Client: The target is an antitoxin VbhA domain-containing protein from Alphaproteobacteria: MPKSVYDRGLLKPADIAKLQRVFDEACRRREASPDSAEAREIALNLLALHNAGMIEEDMLMEAVGFRRLEPKSA

The starting antibody Fv, numbered sequentially along each chain, is: VH: QVQLQQSGPELVRPGASVKISCKASGYDFTLYLMNWVKQRPGQGLEWIGWILTGSGNTKYNEKFKGKATLTVDKSSSTAFMQLSSLTSEDSAVYFCATSGLGTTGYWGQGTTVTVSS VL: DIVMTQAAFSNPVTLGTSASISCRSSKSLLSSDGDSLLYWYLQRPGQSPQLLIYRASNRASGVPDRFSGSGSGTDFALRISRVEAEDVGVYYCGQTLQLPLTFGTGTKLELK

Folding the sequences together gives this model.
């Protein structure tokens, strides 16, 4: 994950490790380079979800692990 | 001091749309998602969806897909919910709620929507 | 969807005595980190909900220590010692283990 997201100060080491695992797998599934804009968005989304109490790794993965290829009408 | 200030009550006709605002202050708006929750008398609380305020990405409860649309304006730290094709079932109090700031859950004061038949 | 079950009313209580409110989930709320992702809210008459307890047993900021949460997995309780008049309202449990986020139907605390 980009270091600036990583250093936001709200995360314990175990939290960081979990978010890093999800980030890495999400980047792999979405074919996003770790230093890309898409990867930065994934990292910020993971931080917001964690702060909301959504800490289960499978839920995090479902939320960020797929490309936005099916936008709903809004 | 964290505040979520919602727009005022709405009296609307069936079939119309309404857009409710929720202005946040006292924290970094883009680091925390915003939930929207519906409350009808006797029905308790129903989660409508959330929006990731930094990216604009949304998740909806399946019950509210096509009914609710969540957006944000980052420059004004304001989240919005639009409700479309209103019916009497949409008459309720609607809350915005941040689930952020670690251990806190701040809620707006609620916006009453009344759909008159 | 995870169904959160609460009784609609608690037994009425006398001021200064204890009350207990139960919540049961249709699925274990235990996360892989060992936390139960269960939250308690109080909605006083005419007000918005207020977070009381996060992750089953932790008091939110500013919540008096007469509120305590207990339980794990599927069975949870909120205990209120020394009930005060301001504790009257509807208590909701809610979960963040999976989407959609869901709440219990609410338990109304009444005074004798």
């Amino acid at each position: 994950m980009p270091k600036s997201v990583y250093d936001r100060g709200l995360l314990k080491p175990a939290d960081i490790a979990k978010l890093q695992r999800v980030f890495d797998e999400a980047c792999r599934r979405r074919e996003a380079s770790p230093d890309s804009a898409e990867a930065r968005e994934i990292a910020l989304n993971l931080l917001a979800l964690h702060n909301a109490g959504m800490i289960e790794e499978d839920m995090l993965m479902e939320a960020v692990g797929f490309r936005r290829l099916e936008p709903k009408s809004a | 001091q964290v505040q979520l200030q919602q727009s005022g009550p709405e009296l609307v006709r069936p079939g119309a749309s309404v857009k409710i605002s929720c202005k946040a202050s006292g924290y970094d708006f883009t680091l925390y998602l915003m939930n929207w929750v519906k409350q009808r008398p006797g029905q308790g609380l129903e989660w409508i969806g959330w929006i990731l305020t930094g990216s604009g990405n949304t998740k909806y409860n399946e019950k509210f897909k096509g009914k609710a649309t969540l957006t944000v304006d980052k420059s004004s730290s304001t989240a919005f919910m639009q409700l479309s094709s209103l019916t009497s079932e949409d008459s309720a109090v609607y809350f915005c709620a941040t689930s952020g700031l670690g251990t806190t859950g701040y809620w707006g004061q609620g916006t009453t929507v009344t759909v008159s038949s | 969807d995870i169904v959160m079950t609460q009784a609609a009313f608690s037994n009425p209580v006398t001021l200064g005595t204890s009350a207990s409110i139960s919540c049961r989930s249709s699925k274990s709320l235990l996360s892989s980190d060992g936390d139960s992702l269960l939250y308690w809210y109080l909605q006083r008459p005419g007000q918005s909900p207020q977070l009381l307890i996060y992750r089953a047993s932790n008091r939110a900021s500013g919540v008096p220590d007469r509120f305590s949460g207990s339980g794990s997995g599927t069975d949870f309780a909120l205990r209120i010692s020394r009930v005060e008049a301001e504790d009257v309202g509807v208590y909701y449990c809610g979960q963040t283990l999976q989407l959609p986020l869901t709440f219990g139907t609410g338990t109304k605390l009444e005074l004798k």

Consultant: Every structure and every effect on binding here is a computed prediction, not a measurement.

Client: What happens with VH G54N and VL D33N?

Consultant: VH G54 has no steady contact. VL D33 packs against target I55 and forms a salt bridge with K18, but lies near the target's negative D15. The pair is predicted to be beneficial and becomes the running best. VH N54 reaches target L44, while VL N33 keeps I55 and hydrogen-bonds to D15. Relieving charge repulsion may outweigh the lost salt bridge, though either substitution could be responsible.

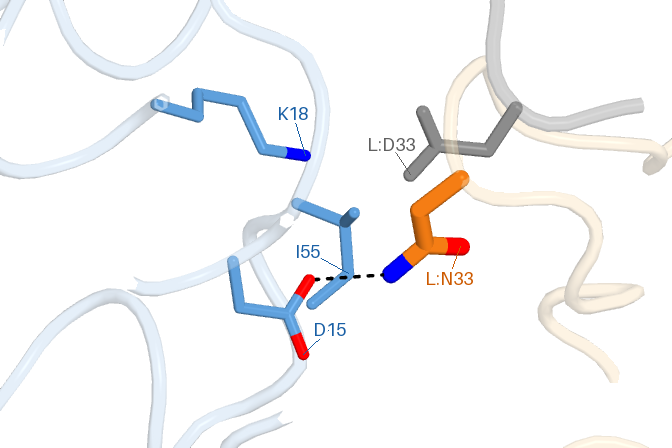
VL D33N with target D15, K18 and I55, showing the old side chain in gray, the new in orange and target residues in blue. Throughout, dashed lines are the polar contacts of just the one model drawn; the description keeps to bonds found in a majority of the models.

Client: How about VH W50V, S55R and G102S?

Consultant: W50 lies against target L49 and M54, S55 contacts target E41 and hydrogen-bonds to N45, and G102 grazes target N51, A52 and G53. This variant ranks far worse, and no reliable pose emerges. Stripping the large ring from a hydrophobic patch is one plausible cause.

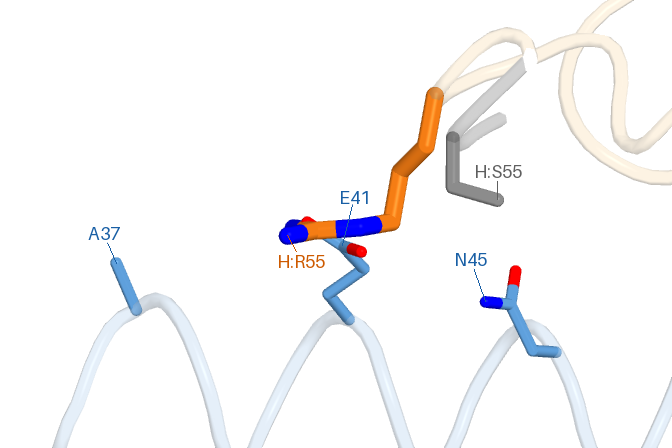
VH S55R overlaid on the earlier pose, with target A37, E41 and N45.

Client: And VH T104D with VL D35S and L37F?

Consultant: VH T104 makes no consistent contact, VL D35 forms a salt bridge with target K12, and VL L37 rests on target I55. Computed binding goes down sharply. The complex is too uncertain to show new contacts, so the lost charge pair and the bulkier ring are only suspects.

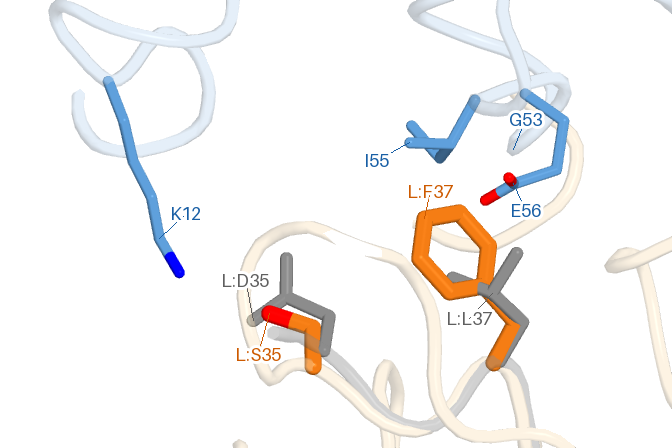
VL L37F and D35S overlaid on the earlier pose, with target K12, G53, I55 and E56.

Client: What about VH N54R with VL N33G and L97P?

Consultant: VH N54 touches target L44, VL N33 engages target D15 and I55, and VL L97 leans on target E56. The calculation strongly disfavors the combination and cannot place the binder confidently. Glycine cannot supply a side-chain hydrogen bond and proline may distort CDR-L3, but the effects are inseparable here.

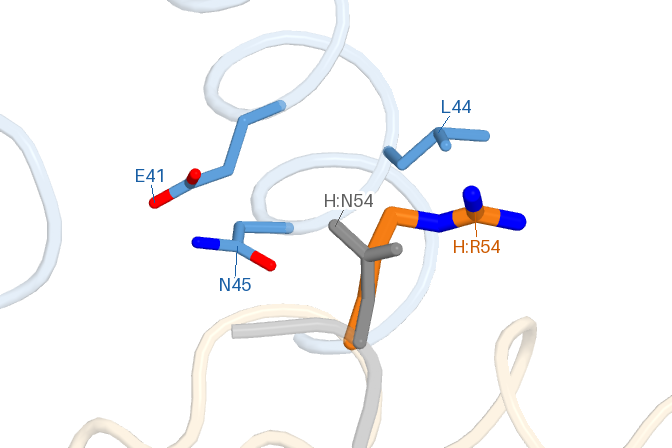
VH N54R overlaid on the earlier pose, with target E41, L44 and N45.

Client: How do VH L52K and N54T fare?

Consultant: In CDR-H2, L52 sits against target N45 and L49, and N54 against target L44. Predicted affinity is lower. The binder adopts a different pose, with K52 forming a salt bridge to target D58 and T54 making no steady contact. A charge probably suits the leucine's partly hydrophobic site poorly.

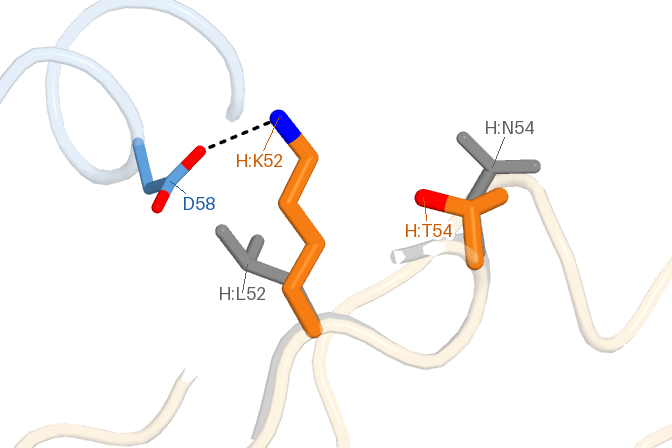
VH L52K and N54T with target D58, the old binder overlaid on the new pose.

Client: What comes of VH Y27F and L31V with VL L101W?

Consultant: VH Y27 has no regular partner, VH L31 contacts target Y6, and VL L101 contacts target M54. The set is predicted to be neutral, so the running best stands. VL W101 and VH S99 now meet target A52, and the hydrogen bond to target N45 passes from VH S55 to VH N54. Some packing on target L44 and N51 disappears, so gains and losses may cancel.

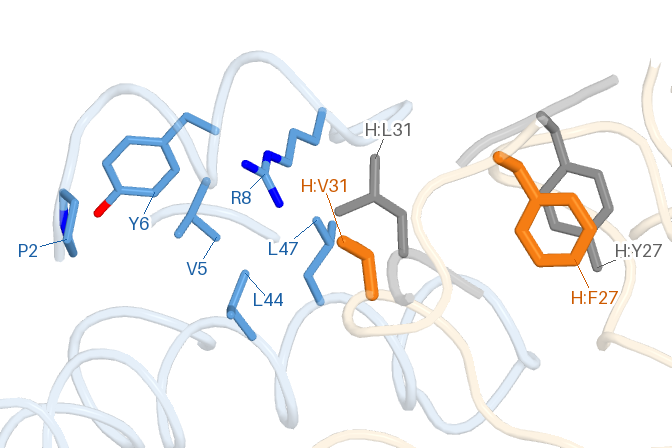
VH L31V and Y27F with target V5, Y6, R8 and L44.

Client: And VH Y32K, S55T and G102Y?

Consultant: Y32 packs against target V5, Y6 and N51, S55 engages target E41 and N45, and G102 skims target N51 through G53. Computed binding is about unchanged, and the variant is not kept. K32 only brushes target A48, while T55 preserves serine's contacts. Y102 reaches target R8, L10 and N51, hydrogen-bonding to the last. One tyrosine may compensate for the other.

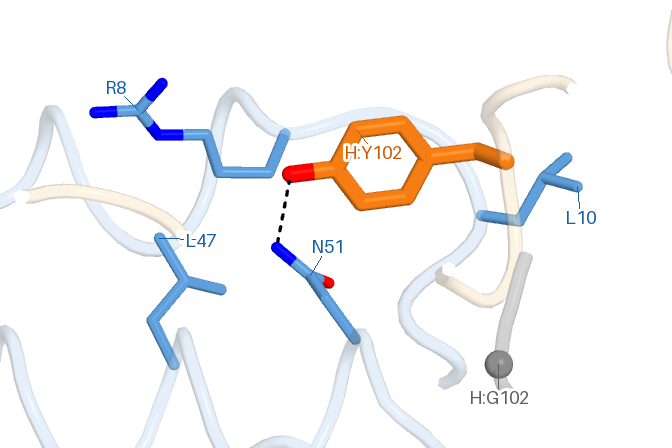
VH G102Y with target R8, L10, L47 and N51, the old binder overlaid on the new pose.

Client: What does VL L99F do alone?

Consultant: This CDR-L3 leucine contacts target M59. Predicted affinity is higher, and F99 joins the running best. The ring touches both target M54 and M59. Flexible, sulfur-containing methionines pack well against aromatic faces, which likely explains the gain even though VH N54 loosens from target L44.

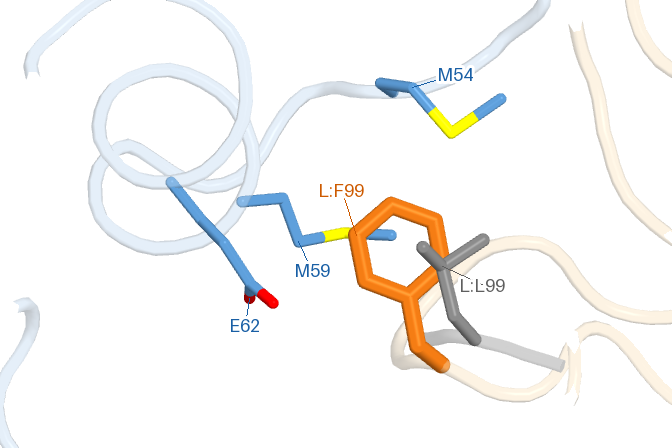
VL L99F with target M54, M59 and E62.

Client: What about VH Y32N with VL T96Q?

Consultant: VH Y32 rests on target N51, and VL T96 fits against target G53, hydrogen-bonding to its backbone. The pair ranks far worse. Both replacements make only glancing contact, and the G53 bond disappears, along with those from VL S32 and N33 to target K18, E56 and D15. Glutamine may be too long for such a close approach, though the missing tyrosine could also matter.

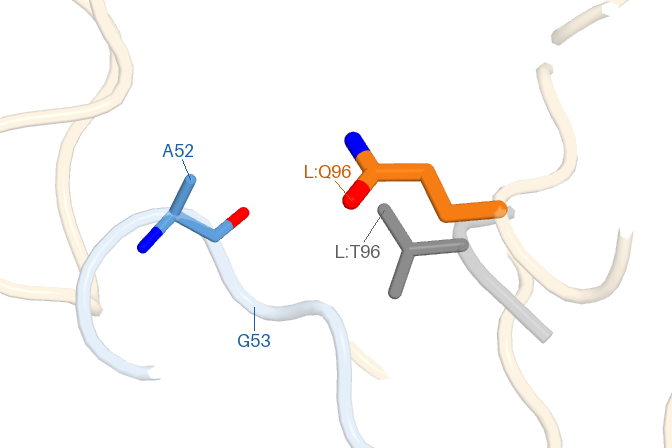
VL T96Q with target A52 and G53.

Client: How about VH L52I, S99Q and G100S?

Consultant: L52 covers target N45 and L49. In CDR-H3, S99 lightly touches target N51 and A52, and G100 has no steady partner. Computed binding drops steeply. Without a trustworthy pose, this variant cannot show which substitution is responsible.

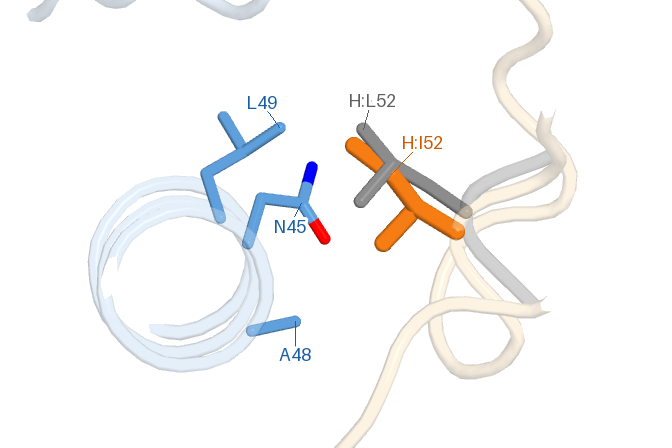
VH L52I with target N45, A48 and L49.

Client: And VH L52I by itself?

Consultant: The leucine starts from the same contacts with target N45 and L49. The substitution is predicted to be strongly deleterious, again leaving the pose uncertain. Isoleucine is similarly hydrophobic but branches nearer the backbone, so shape appears to matter here.

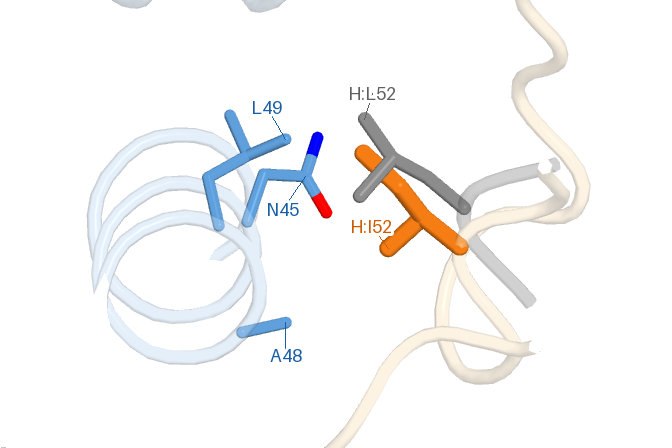
VH L52I beside target N45, A48 and L49.

Client: What happens with VH Y32K and L101S plus VL L37M?

Consultant: VH Y32 contacts target N51, VH L101 has no stable contact, and VL L37 contacts target I55. The variant ranks about level with the running best and is set aside. VH K32 and S101 graze target A48 and N51, respectively. VL M37 spans target G53 and I55, while VL N33 loses I55, perhaps an even trade overall.

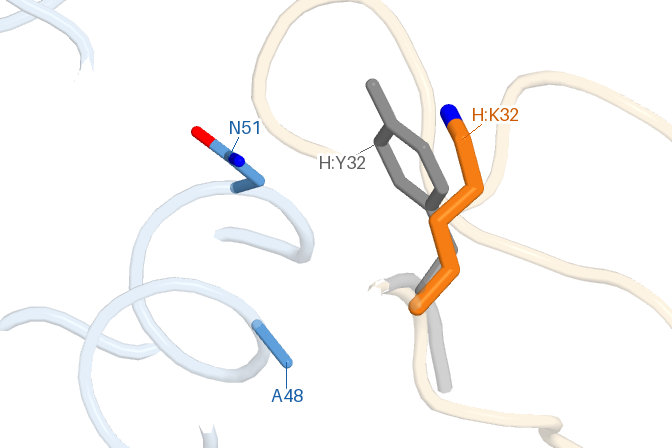
VH Y32K with target A48 and N51.

Client: How does VH L31I fare?

Consultant: In the running best, this CDR-H1 leucine only skims target L44 and A48. The calculation disfavors the substitution. Isoleucine also brushes target R8, L47 and N51, but packs firmly against nothing. These contacts do not explain the decline.

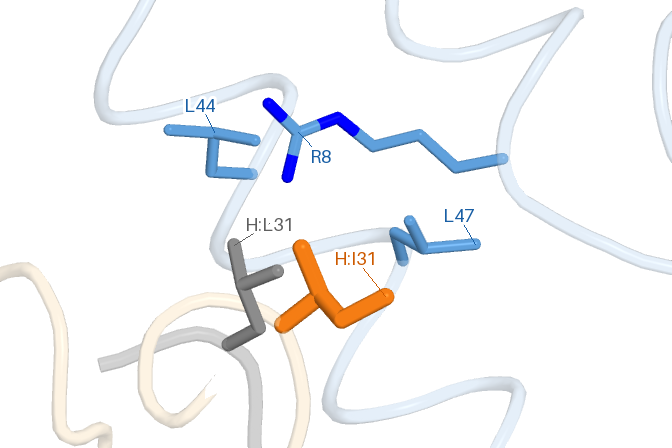
VH L31I with target R8, L44 and L47.

Client: And VH S55F?

Consultant: The serine touches target E41 and hydrogen-bonds to N45. Predicted affinity is much lower. Phenylalanine lies against target E41 and L44, but has no hydroxyl for that bond. The pose shifts, and although VH N57 picks up target N45, VL S32 and N33 lose their bonds to target K18 and D15. Bulk here seems to disturb distant parts of the interface.

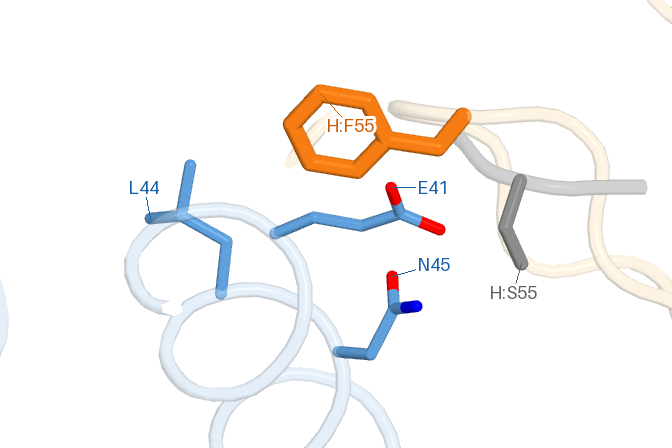
VH S55F with target E41, L44 and N45.

Client: What about VH N54L?

Consultant: N54 now makes only faint contact with target E41, L44 and N45. Computed binding goes up, making this the running best. Leucine packs against target E41 and L44, probably because a nonpolar side chain better matches L44 and the carbon stretch of the glutamate on this helix.

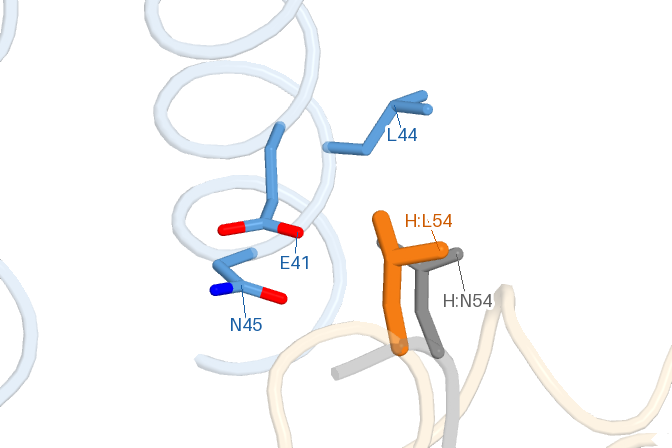
VH N54L with target E41, L44 and N45.

Client: What do VH L52I, G100S and T103G give?

Consultant: L52 meets target N45 and L49, G100 has no consistent contact, and T103 touches target L10. The variant ranks far worse. I52 retains leucine's partners and S100 grazes target A52, but G103 gives up L10. Hydrogen bonds from VL S32 and N33 to target K18, K12 and D15 also vanish. Given its effect alone, L52I likely contributes.

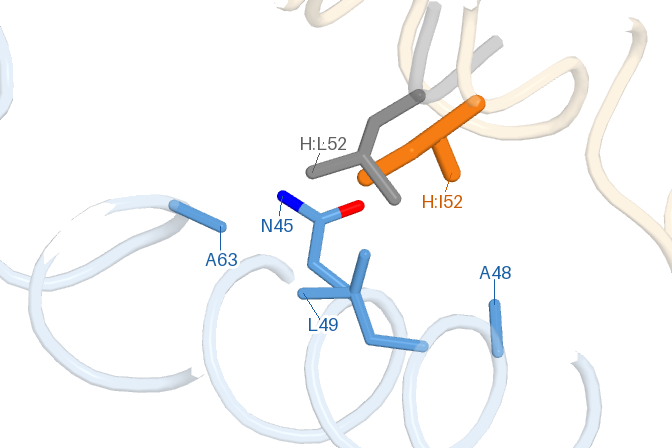
VH L52I with target N45, A48, L49 and A63.

Client: How about VH S55T with VL S31A and L37M?

Consultant: VH S55 engages target E41 and N45, while VL S31 and L37 both touch target I55. The calculation favors this set, and all three enter the running best. VH T55 keeps the N45 hydrogen bond, VL A31 stays on I55, and VL M37 adds target G53. Target M54 gains VH W50 as a partner and loses VL L101. Nonpolar packing around I55 may improve, but no substitution earns individual credit, and S55T and L37M each also appear in neutral variants.

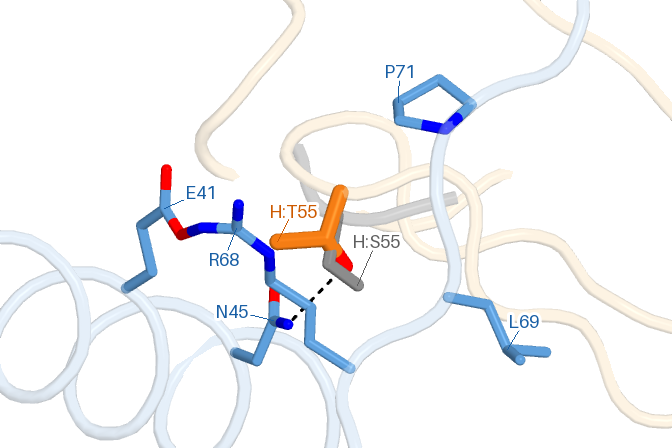
VH S55T with target E41, N45, R68, L69 and P71.

Client: What does VH L52I do in this background?

Consultant: Leucine still rests on target N45 and L49. The substitution is predicted to be highly deleterious. Isoleucine touches the same residues, while VL N33 loses its backbone hydrogen bond to target K12. That hardly explains so large a drop, though a poor fit of the branched shape would agree with every variant containing it.

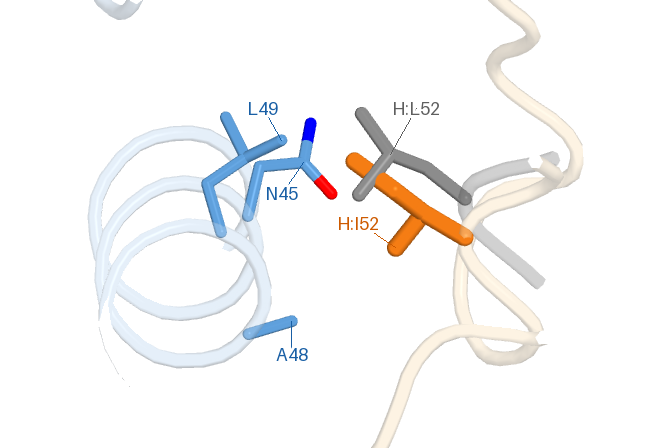
VH L52I alongside target N45, A48 and L49.

Client: Which design is best overall?

Consultant: It carries VH G54L and S55T with VL S31A, D33N, L37M and L99F. It ranks far better than the start and has a confidently predicted interface: VH: QVQLQQSGPELVRPGASVKISCKASGYDFTLYLMNWVKQRPGQGLEWIGWILTLTGNTKYNEKFKGKATLTVDKSSSTAFMQLSSLTSEDSAVYFCATSGLGTTGYWGQGTTVTVSS VL: DIVMTQAAFSNPVTLGTSASISCRSSKSLLASNGDSMLYWYLQRPGQSPQLLIYRASNRASGVPDRFSGSGSGTDFALRISRVEAEDVGVYYCGQTLQFPLTFGTGTKLELK

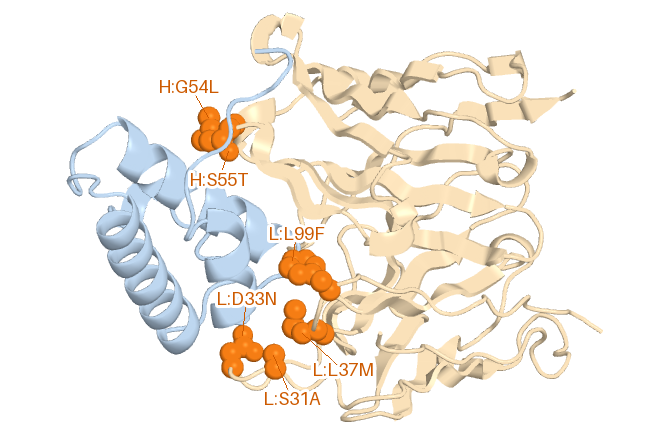
The whole final complex, with the target pale blue, the binder pale orange and side chains that differ from the start as orange spheres.

Client: So what does this target want from a binder?

Consultant: The predictions favor a closely fitted hydrophobic center. VH L33, W50 and L52 gather around target L49, with leucine preferred at VH 52. The clearest individual gains come from leucine at VH 54, against target E41 and L44, and an aromatic ring at VL 99, against target M54 and M59. VL A31 and M37 give target I55 nonpolar neighbors.

Around that center, they favor small hydrogen-bonding side chains: serine or threonine at VH 55 for target N45, VL T96 for the target G53 backbone, VL S32 for target K18 and E56, and neutral VL N33 for target D15. Salt bridges join VL D35 to target K12 and VH K59 to target E62.

They disfavor isoleucine at VH 52 or 31 and phenylalanine at VH 55. Lysine at VH 52 and replacements of VH W50 or VL D35, T96 or L97 also look risky, although that evidence comes only from combined substitutions.